An arginine on a lysine-rich helix marked the site on this target, an archaeal 2-amino-4-hydroxy-6-hydroxymethyldihydropteridine diphosphokinase. The starting nanobody met it with both CDR1 and CDR3, while CDR2 reached neighbouring lysines and the framework lay farther along the helix.

Target sequence: MNFAIISLGSNIEPEKNIRKSKAILSAEFRVLRETVPVKTKPMEFKQQPDFINMAILVETRKTLQELNKKLKETEKLLGRIKTENKAGPRTIDLDAVVWNLELKDRHVLEWPFLKASVKELLPELLNKTGKQAPNWAKQI

Starting nanobody: QVQLQESGGGLVQAGGSLRLSCAASGSVFSDDFMGWYRQAPGKQREFVAISDDKEATYAGSVKGRFTISRDNAKNTVYLQMNSLEPEDTAVYYCNVFTDYGDYWGQGTQVTVSA

Folding the sequences together gives this model.
């Protein structure tokens, strides 16, 4: 059994697209816990709408590669069309930021909204794995 | 509370068609998602199609062959399945995803023979 923390972000119809993403993902992954969605400013390309961001903790029998493939497929299903401005607005961003107890995205240590989301989910993750907090978790 | 009742499954030859129906009882709003999922023997459940009051989204493996539609007056969602292949053999589940939670039907068997 594997565990993942998945970040969800959107600034094109964000409530609808986040809700749709959860509907698609929850059919294939068991959602153990989710954070309260928050509005955030764009981090890279500032000439775009604010994001709604949240995270979910899931349980799965998939490998990390299979999970990442499903996340990419879900992004495509929600109409994520690649444009010349690849940093621009998004219907949905889905990223596995923690896999079991391994950090997969360094922004967890840097971006306040992502740090807070992972910190909120971490107690449930540690409880399910029955393991001690890893060193990166002490930095948040 | 939402209760779901599926019908329309059965045995069909490859290249054939079936129409699945799912009637919902209870409060389902037009902007709730109604959808279809399937599970083949020994495999994990997978997404097939989902719809709200404005648009439908399909898994790549069924796009162009399957059509989801809703009849809000009957509180019913349909899945028209055309050009069926043996790989479409599965138990098909109706789902409603709301702000209050997920509701699932009991499933209907679809079997596509070569």
């Amino acid at each position: 059994m594997n565990f993942a923390i998945i970040s969800l972000g959107s600034n094109i119809e964000p409530e609808k697209n986040i809700r749709k993403s959860k509907a698609i993902l929850s059919a294939e992954f068991r959602v153990l816990r989710e954070t309260v969605p928050v509005k955030t400013k764009p981090m890279e390309f500032k000439q775009q709408p604010d994001f709604i961001n949240m995270a979910i903790l899931v349980e799965t029998r998939k490998t990390l590669q299979e999970l990442n493939k499903k996340l990419k497929e879900t992004e495509k299903l929600l109409g994520r069309i690649k444009t010349e401005n690849k940093a621009g607005p998004r219907t949905i961003d889905l990223d596995a930021v923690v896999w079991n107890l391994e950090l997969k995205d360094r922004h967890v240590l840097e971006w306040p909204f992502l740090k807070a989301s992972v910190k909120e989910l971490l107690p449930e993750l540690l409880n399910k794995t029955g393991k001690q907090a890893p060193n990166w978790a002490k930095q948040i | 509370q939402v209760q779901l009742q599926e019908s329309g499954g059965g045995l069909v030859q490859a290249g054939g068609s079936l129409r699945l129906s799912c009637a919902a009882s209870g409060s389902v709003f037009s902007d709730d998602f109604m959808g279809w999922y399937r599970q083949a023997p020994g495999k994990q459940r997978e997404f097939v199609a989902i719809s709200d009051d404005k648009e439908a989204t399909y898994a790549g493996s069924v796009k162009g062959r399957f059509t989801i539609s809703r009849d809000n007056a009957k509180n019913t969602v349909y899945l028209q399945m055309n050009s069926l292949e043996p790989e479409d053999t599965a138990v098909y589940y109706c789902n409603v995803f709301t702000d209050y939670g997920d509701y699932w039907g009991q499933g209907t068997q679809v079997t596509v023979s070569a």

All structures and binding effects here were computed, and would need experiments to confirm them. Numbering is sequential along each chain and follows no antibody scheme.

The first candidate changed the binder's Glu55 to Tyr, removing CDR2 salt bridges to target Lys16 and Lys20. Our model estimated that this greatly diminished binding. No reliable pose emerged, leaving lost charge and added bulk as possible causes.

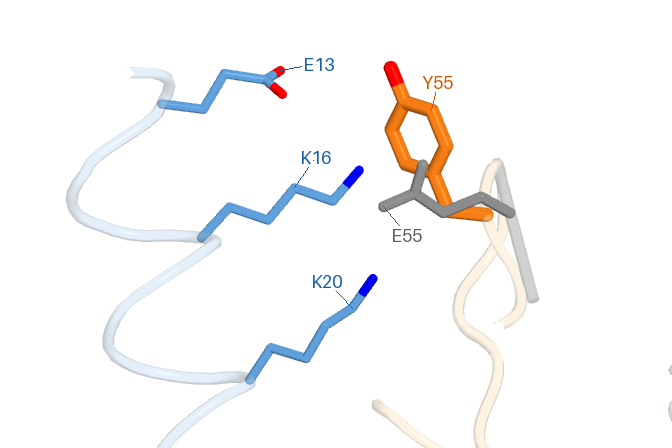
Glu55 to Tyr overlaid on the parent pose, with the old side chain gray, the new one orange, and target Glu13, Lys16 and Lys20 blue. Each close-up shows one of several predicted models, with close polar atoms joined by dashes; some don't hold up in repeat predictions, and the text doesn't count them.

Let's talk about Tyr58 to Phe with Ala59 to Asn, at two CDR2 positions that only grazed target Leu77. Predicted binding hardly changed. Both replacements remained marginal contacts, suggesting that little depended on them, although binder Glu55 gained packing against target Lys16.

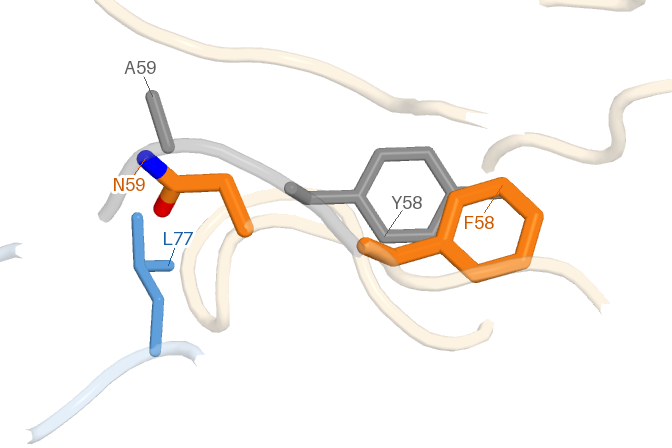
Tyr58 to Phe and Ala59 to Asn beside target Leu77.

In CDR3, Asp102 to Asn altered a residue that hydrogen-bonded to target Ser26. This variant was a keeper, predicted to bind far better, and became the parent sequence. Asn102 bonded to the serine's backbone, plausibly because an amide can donate a hydrogen bond where a carboxylate cannot. Binder Phe33, Glu55 and Phe97 gained packing against target Ala23, Lys16 and Ser26, respectively. Binder Tyr37 lost its bond to the Ala23 backbone and Asp52 its salt bridge to Lys16, so the benefit may have involved a wider resettling.

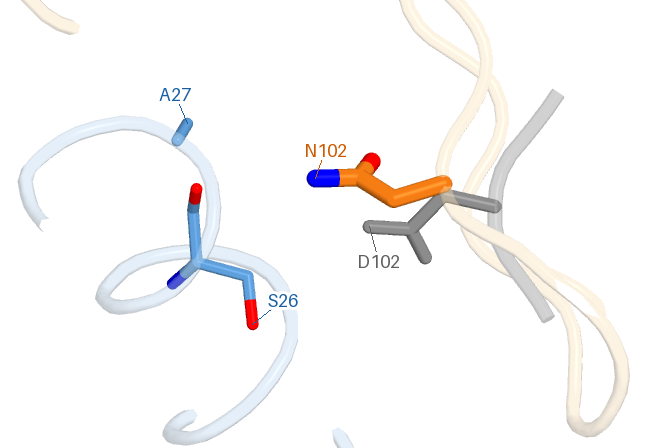
Asp102 to Asn beside target Ser26 and Ala27.

Ile50 to Tyr enlarged a CDR2 residue that lightly touched target Ala23 and Ile24. In silico, affinity declined steeply relative to the parent sequence. The complex could not be placed with confidence; perhaps the ring needed more room than the helix allowed.

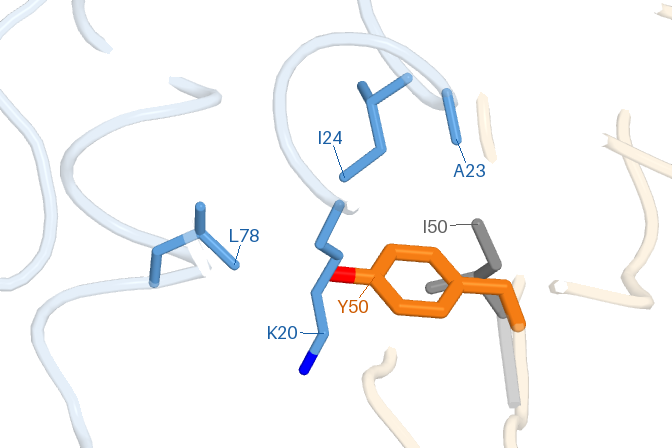
Ile50 to Tyr overlaid on the parent pose, near target Lys20, Ala23 and Ile24.

The next candidate paired Ile50 to Val with Asp32 to Ile, in CDR1, where the aspartate formed a salt bridge with target Arg19. The model estimated much weaker binding. Ile32 only brushed Arg19, and Val50 scarcely reached target Lys20. The lost charge pair was a likely cause, though neither substitution was tested alone.

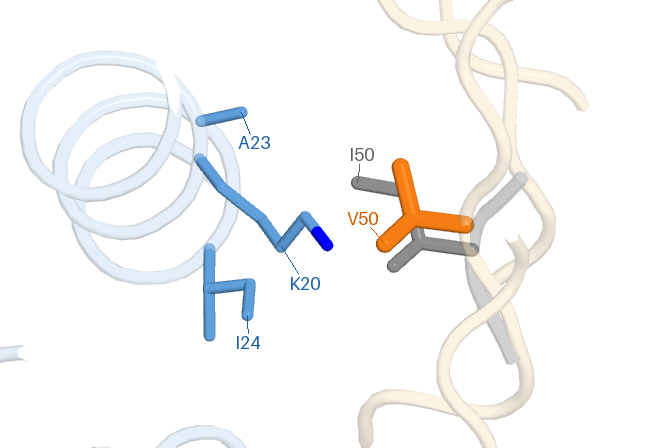
Ile50 to Val near target Lys20, Ala23 and Ile24.

Consider Asp32 to Gln with Phe97 to Leu. The aspartate paired with target Arg19, while the CDR3 phenylalanine lay against target Lys22, Ala23 and Ser26. Together the substitutions hurt predicted binding. Leu97 kept those packing partners, but Gln32 made no lasting contact. Binder Asp99 also lost its Arg19 salt bridge, Phe33 its packing on Ala23, and Arg45 its bond to the target's Ala27 backbone. Releasing the arginine may have mattered more than losing the ring.

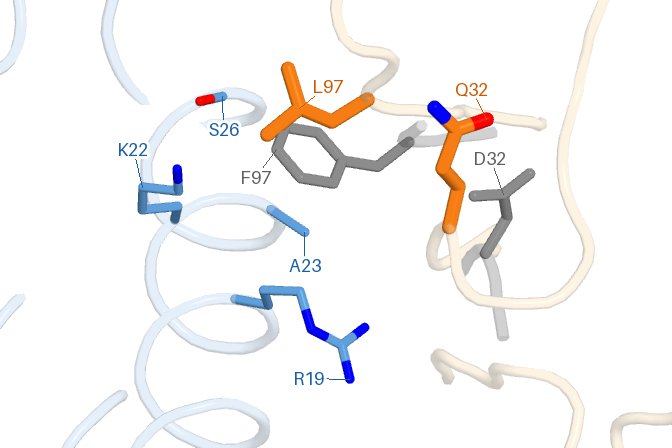
Phe97 to Leu and Asp32 to Gln with target Arg19, Lys22, Ala23 and Ser26.

Ile50 to Trp came with Thr98 to Asp in CDR3; the isoleucine had grazed target Ala23 and Ile24, and the threonine target Arg19. This was one to drop, with far weaker computed binding. Trp50 packed against target Lys20, Ala23 and Ile24, binder Asn102 gained a bond to Ser26, and Asp98 stayed peripheral. However, binder Phe33 lost Ala23, Phe97 lost Ser26, and Asp99 lost its salt bridge. The large indole may have made its contacts at its neighbours' expense, though Asp98 could have contributed.

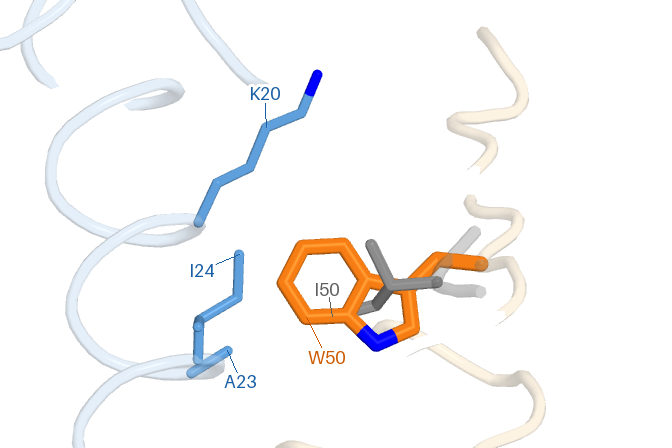
Ile50 to Trp near target Lys20, Ala23 and Ile24.

Phe97 to Ile replaced the ring lying across target Lys22, Ala23 and Ser26. Modelled affinity fell far below that of the parent sequence. There was no dependable pose to inspect, but isoleucine branches close to the backbone and may have fitted this surface poorly despite being hydrophobic.

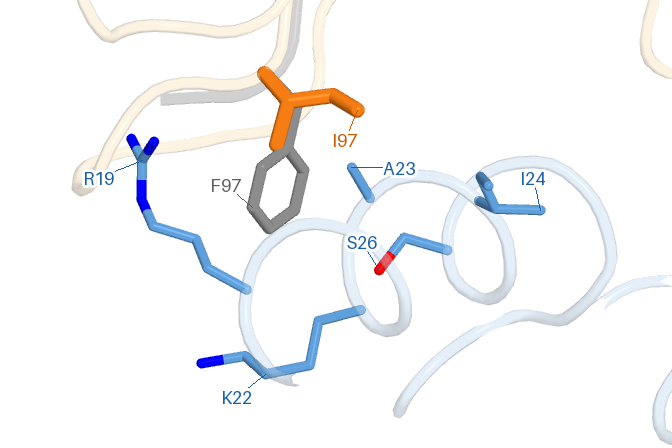
Phe97 to Ile overlaid on the parent pose, near target Lys22, Ala23 and Ser26.

In CDR1, Phe33 to Leu trimmed a side chain resting on target Arg19, Lys20 and Ala23. Our model estimated essentially unchanged binding. Leu33 kept Arg19 and Lys20 but lost Ala23. At target Ser26, binder Phe97 lost its packing and Asn102 exchanged its backbone bond for one to the side chain. Leucine apparently sufficed to cover the hydrocarbon stems of the two basic residues.

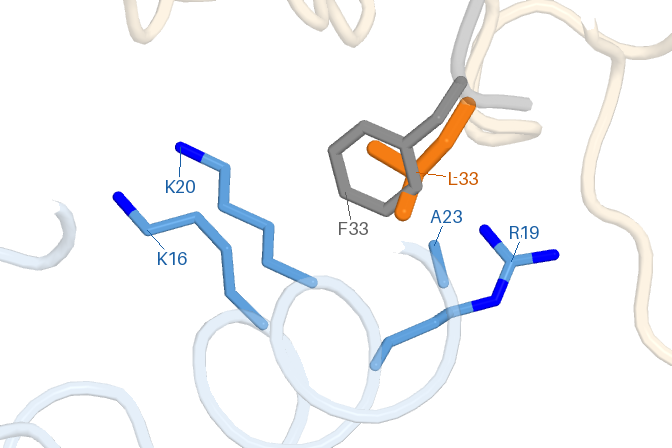
Phe33 to Leu among target Lys16, Arg19, Lys20 and Ala23.

Take next Glu55 to Tyr with Phe97 to Gly, which removed both the acid engaging target Lys16 and Lys20 and the ring covering target Lys22, Ala23 and Ser26. Predicted binding suffered badly, and no convincing pose was found. Tyr55 had already been damaging alone, so the cost of glycine could not be separated out.

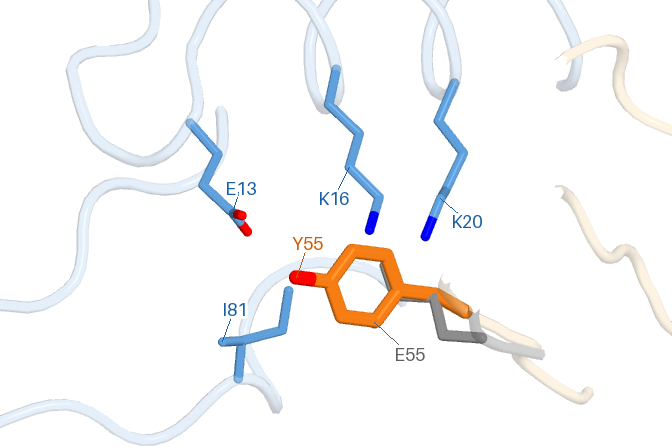
Glu55 to Tyr overlaid on the parent pose, near target Glu13, Lys16, Lys20 and Ile81.

Glu55 to Ser shortened the same partner of the target lysines, alongside Tyr100 to Asp at a CDR3 position without persistent contact. The prediction was no gain, no loss. Ser55 hydrogen-bonded to both Lys16 and Lys20, while Asp100 remained unengaged. A small polar group could apparently stand in for the acid, pointing to bulk as tyrosine's problem at position 55.

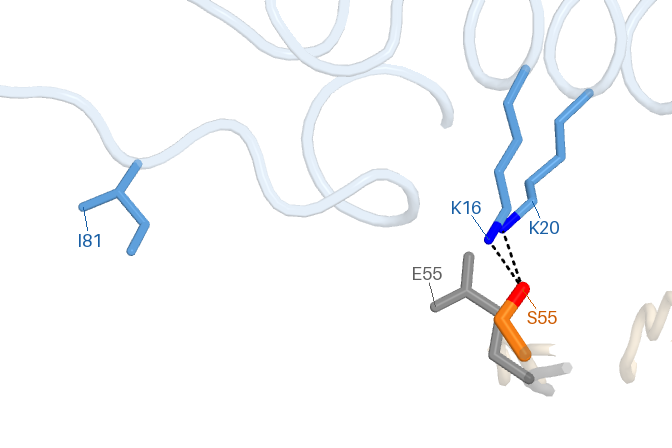
Glu55 to Ser near target Lys16, Lys20 and Ile81.

Phe33 to Met and Asp99 to Leu changed two partners of target Arg19: the ring that also covered Lys20 and Ala23, and the salt-bridging CDR3 acid. In silico, affinity dropped sharply. Met33 packed only against Lys20, Leu99 found no stable partner, and binder Arg45 lost its bond to target Ala27. Disengagement from Arg19 was a plausible explanation, with the blame unresolved between the substitutions.

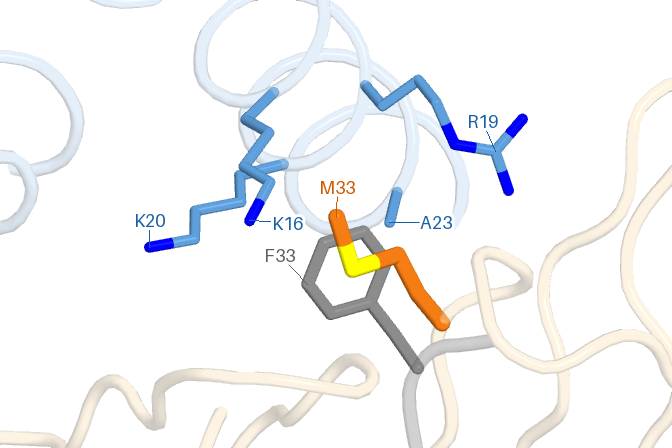
Phe33 to Met among target Lys16, Arg19, Lys20 and Ala23.

Phe33 to Gln put a polar amide where the ring had met target Arg19, Lys20 and Ala23. The model estimated a large loss of binding and gave no trustworthy pose. Since leucine had been tolerated, this position probably needed a nonpolar surface more than an aromatic one.

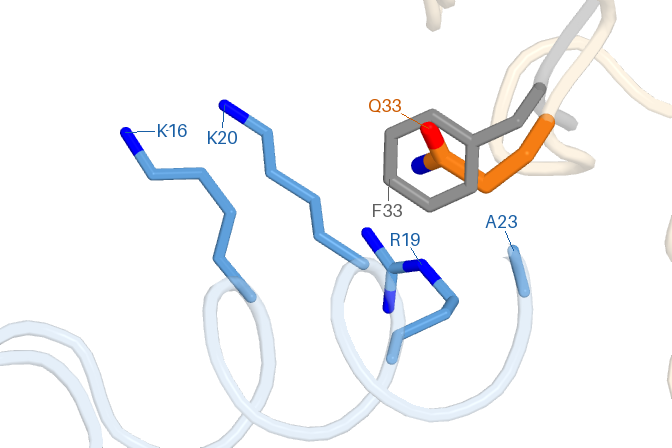
Phe33 to Gln overlaid on the parent pose, near target Arg19, Lys20 and Ala23.

Let's turn to Asp52 to Ser with Glu55 to Asp, both in CDR2. Asp52 by then only skimmed target Lys16, whereas Glu55 packed against it and formed salt bridges with it and Lys20. The pair helped predicted binding and joined Asn102 in the parent sequence. Ser52 made no consistent contact, and Asp55 kept the glutamate's interactions, so the contacts did not explain the gain. A shorter acid might have been cheaper to hold still, or removing its neighbour's charge might have eased repulsion within the loop.

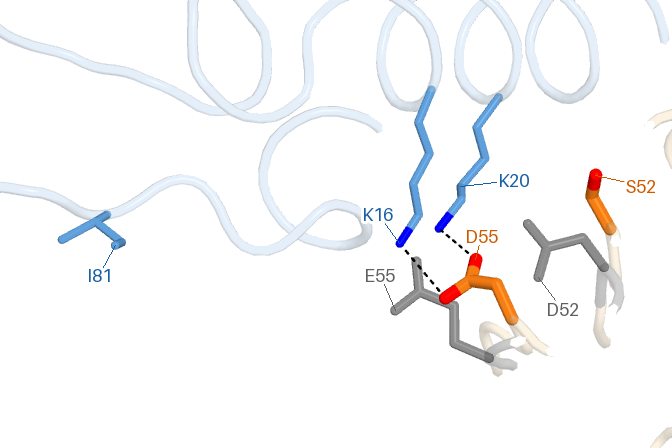
Glu55 to Asp and Asp52 to Ser near target Lys16, Lys20 and Ile81.

Phe29 to Lys changed a CDR1 residue with no regular target partner. This variant came out even with the new parent sequence in predicted binding. The lysine found no partner either, presumably why so large a chemical change mattered so little.

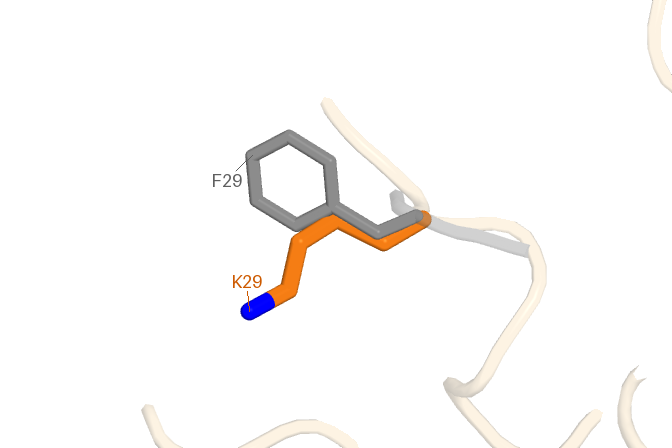
Phe29 to Lys, with no target residue close enough to draw.

Lys54 to Glu reversed a CDR2 charge that made no sustained target contact. Computed affinity was on par with the parent sequence. Glu54 also stayed unengaged, suggesting that extra negative charge offered little unless it reached a basic residue.

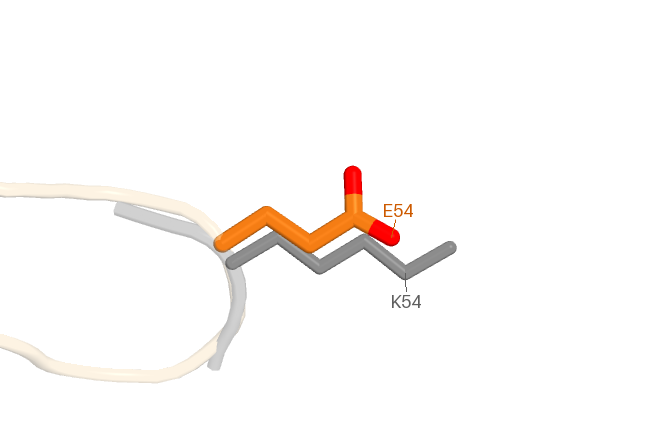
Lys54 to Glu, with no target residue near enough to show.

Asp32 to Gln was then combined with Thr57 to Tyr. The aspartate paired with target Arg19, and the CDR2 threonine hydrogen-bonded to target Lys20 while resting against Leu77. Our model estimated greatly diminished binding. Without a reliable pose, a lost salt bridge and crowding by tyrosine both remained conjectures.

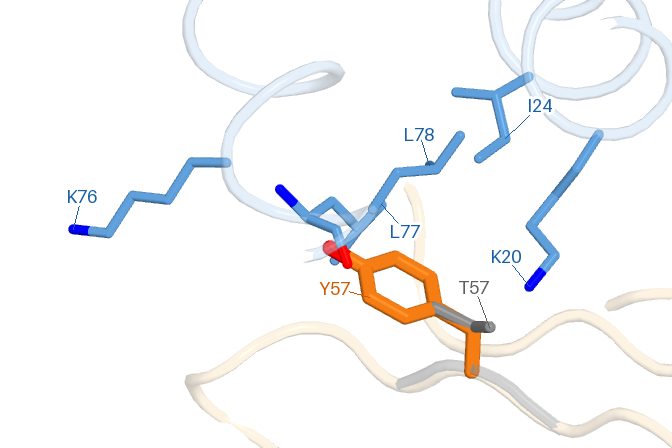
Thr57 to Tyr overlaid on the parent pose, near target Lys20, Ile24 and Leu77.

Now consider Phe33 to Leu together with Lys54 to Glu, replacing the ring on target Arg19, Lys20 and Ala23 and the unengaged CDR2 lysine. Predicted binding stayed about the same, and neither was carried forward. Leu33 again kept Arg19 and Lys20, and Glu54 just brushed target Lys16. Binder Phe97 traded packing on target Ser26 for Arg19, while Asn102 gained a bond to that serine. These small exchanges seemed to balance out.

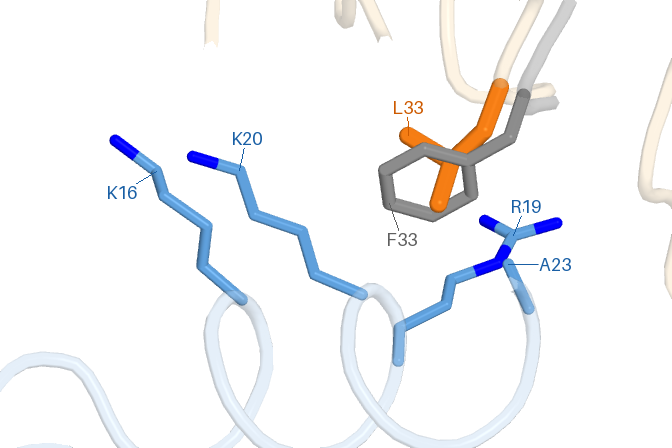
Phe33 to Leu beside target Lys16, Arg19, Lys20 and Ala23.

The best design overall carried Asp52 to Ser, Glu55 to Asp and Asp102 to Asn. It was predicted to bind far better than the starting nanobody, with a confidently modelled interface.

Final nanobody: QVQLQESGGGLVQAGGSLRLSCAASGSVFSDDFMGWYRQAPGKQREFVAISSDKDATYAGSVKGRFTISRDNAKNTVYLQMNSLEPEDTAVYYCNVFTDYGNYWGQGTQVTVSA

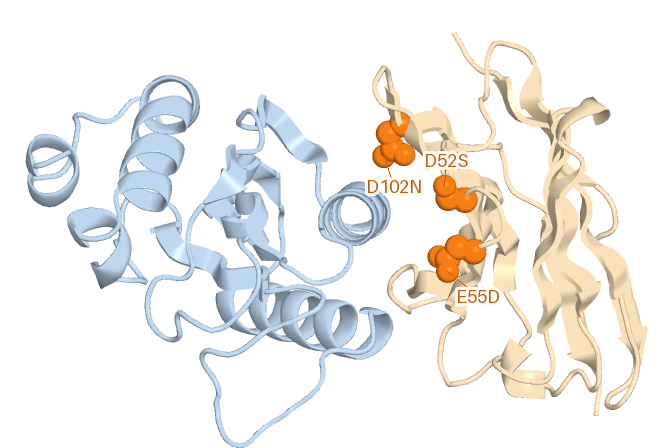
The whole final complex, with the target pale blue, the binder pale orange, and the substituted Ser52, Asp55 and Asn102 side chains as orange spheres.

The predictions favored a binder that held target Arg19 with acids at positions 32 and 99, and covered the stems of Arg19 and Lys20 with Phe or Leu at 33. Target Lys16 and Lys20 suited an acidic or small polar residue at binder position 55, best of all Asp accompanied by Ser52, with Thr57 alongside. Farther along the helix, the preferred binder residues were Phe97 over target Lys22, Ala23 and Ser26, and the neutral Asn102 at the Ser26 backbone, the clearest single gain. The framework supplied further contacts that were never varied: Tyr37, Arg45 and Trp104 at target Ala27, Phe47 at Ile24 and Leu77, and Gln44 at Lys62.

The predictions argued against large aromatics at binder positions 50 and 55, glutamine at 33 and isoleucine at 97. Every candidate that removed Asp32 or Asp99 also fared worse, although always in company with another substitution. Changes at the peripheral positions 29, 54, 58, 59 and 100 brought no evident predicted benefit.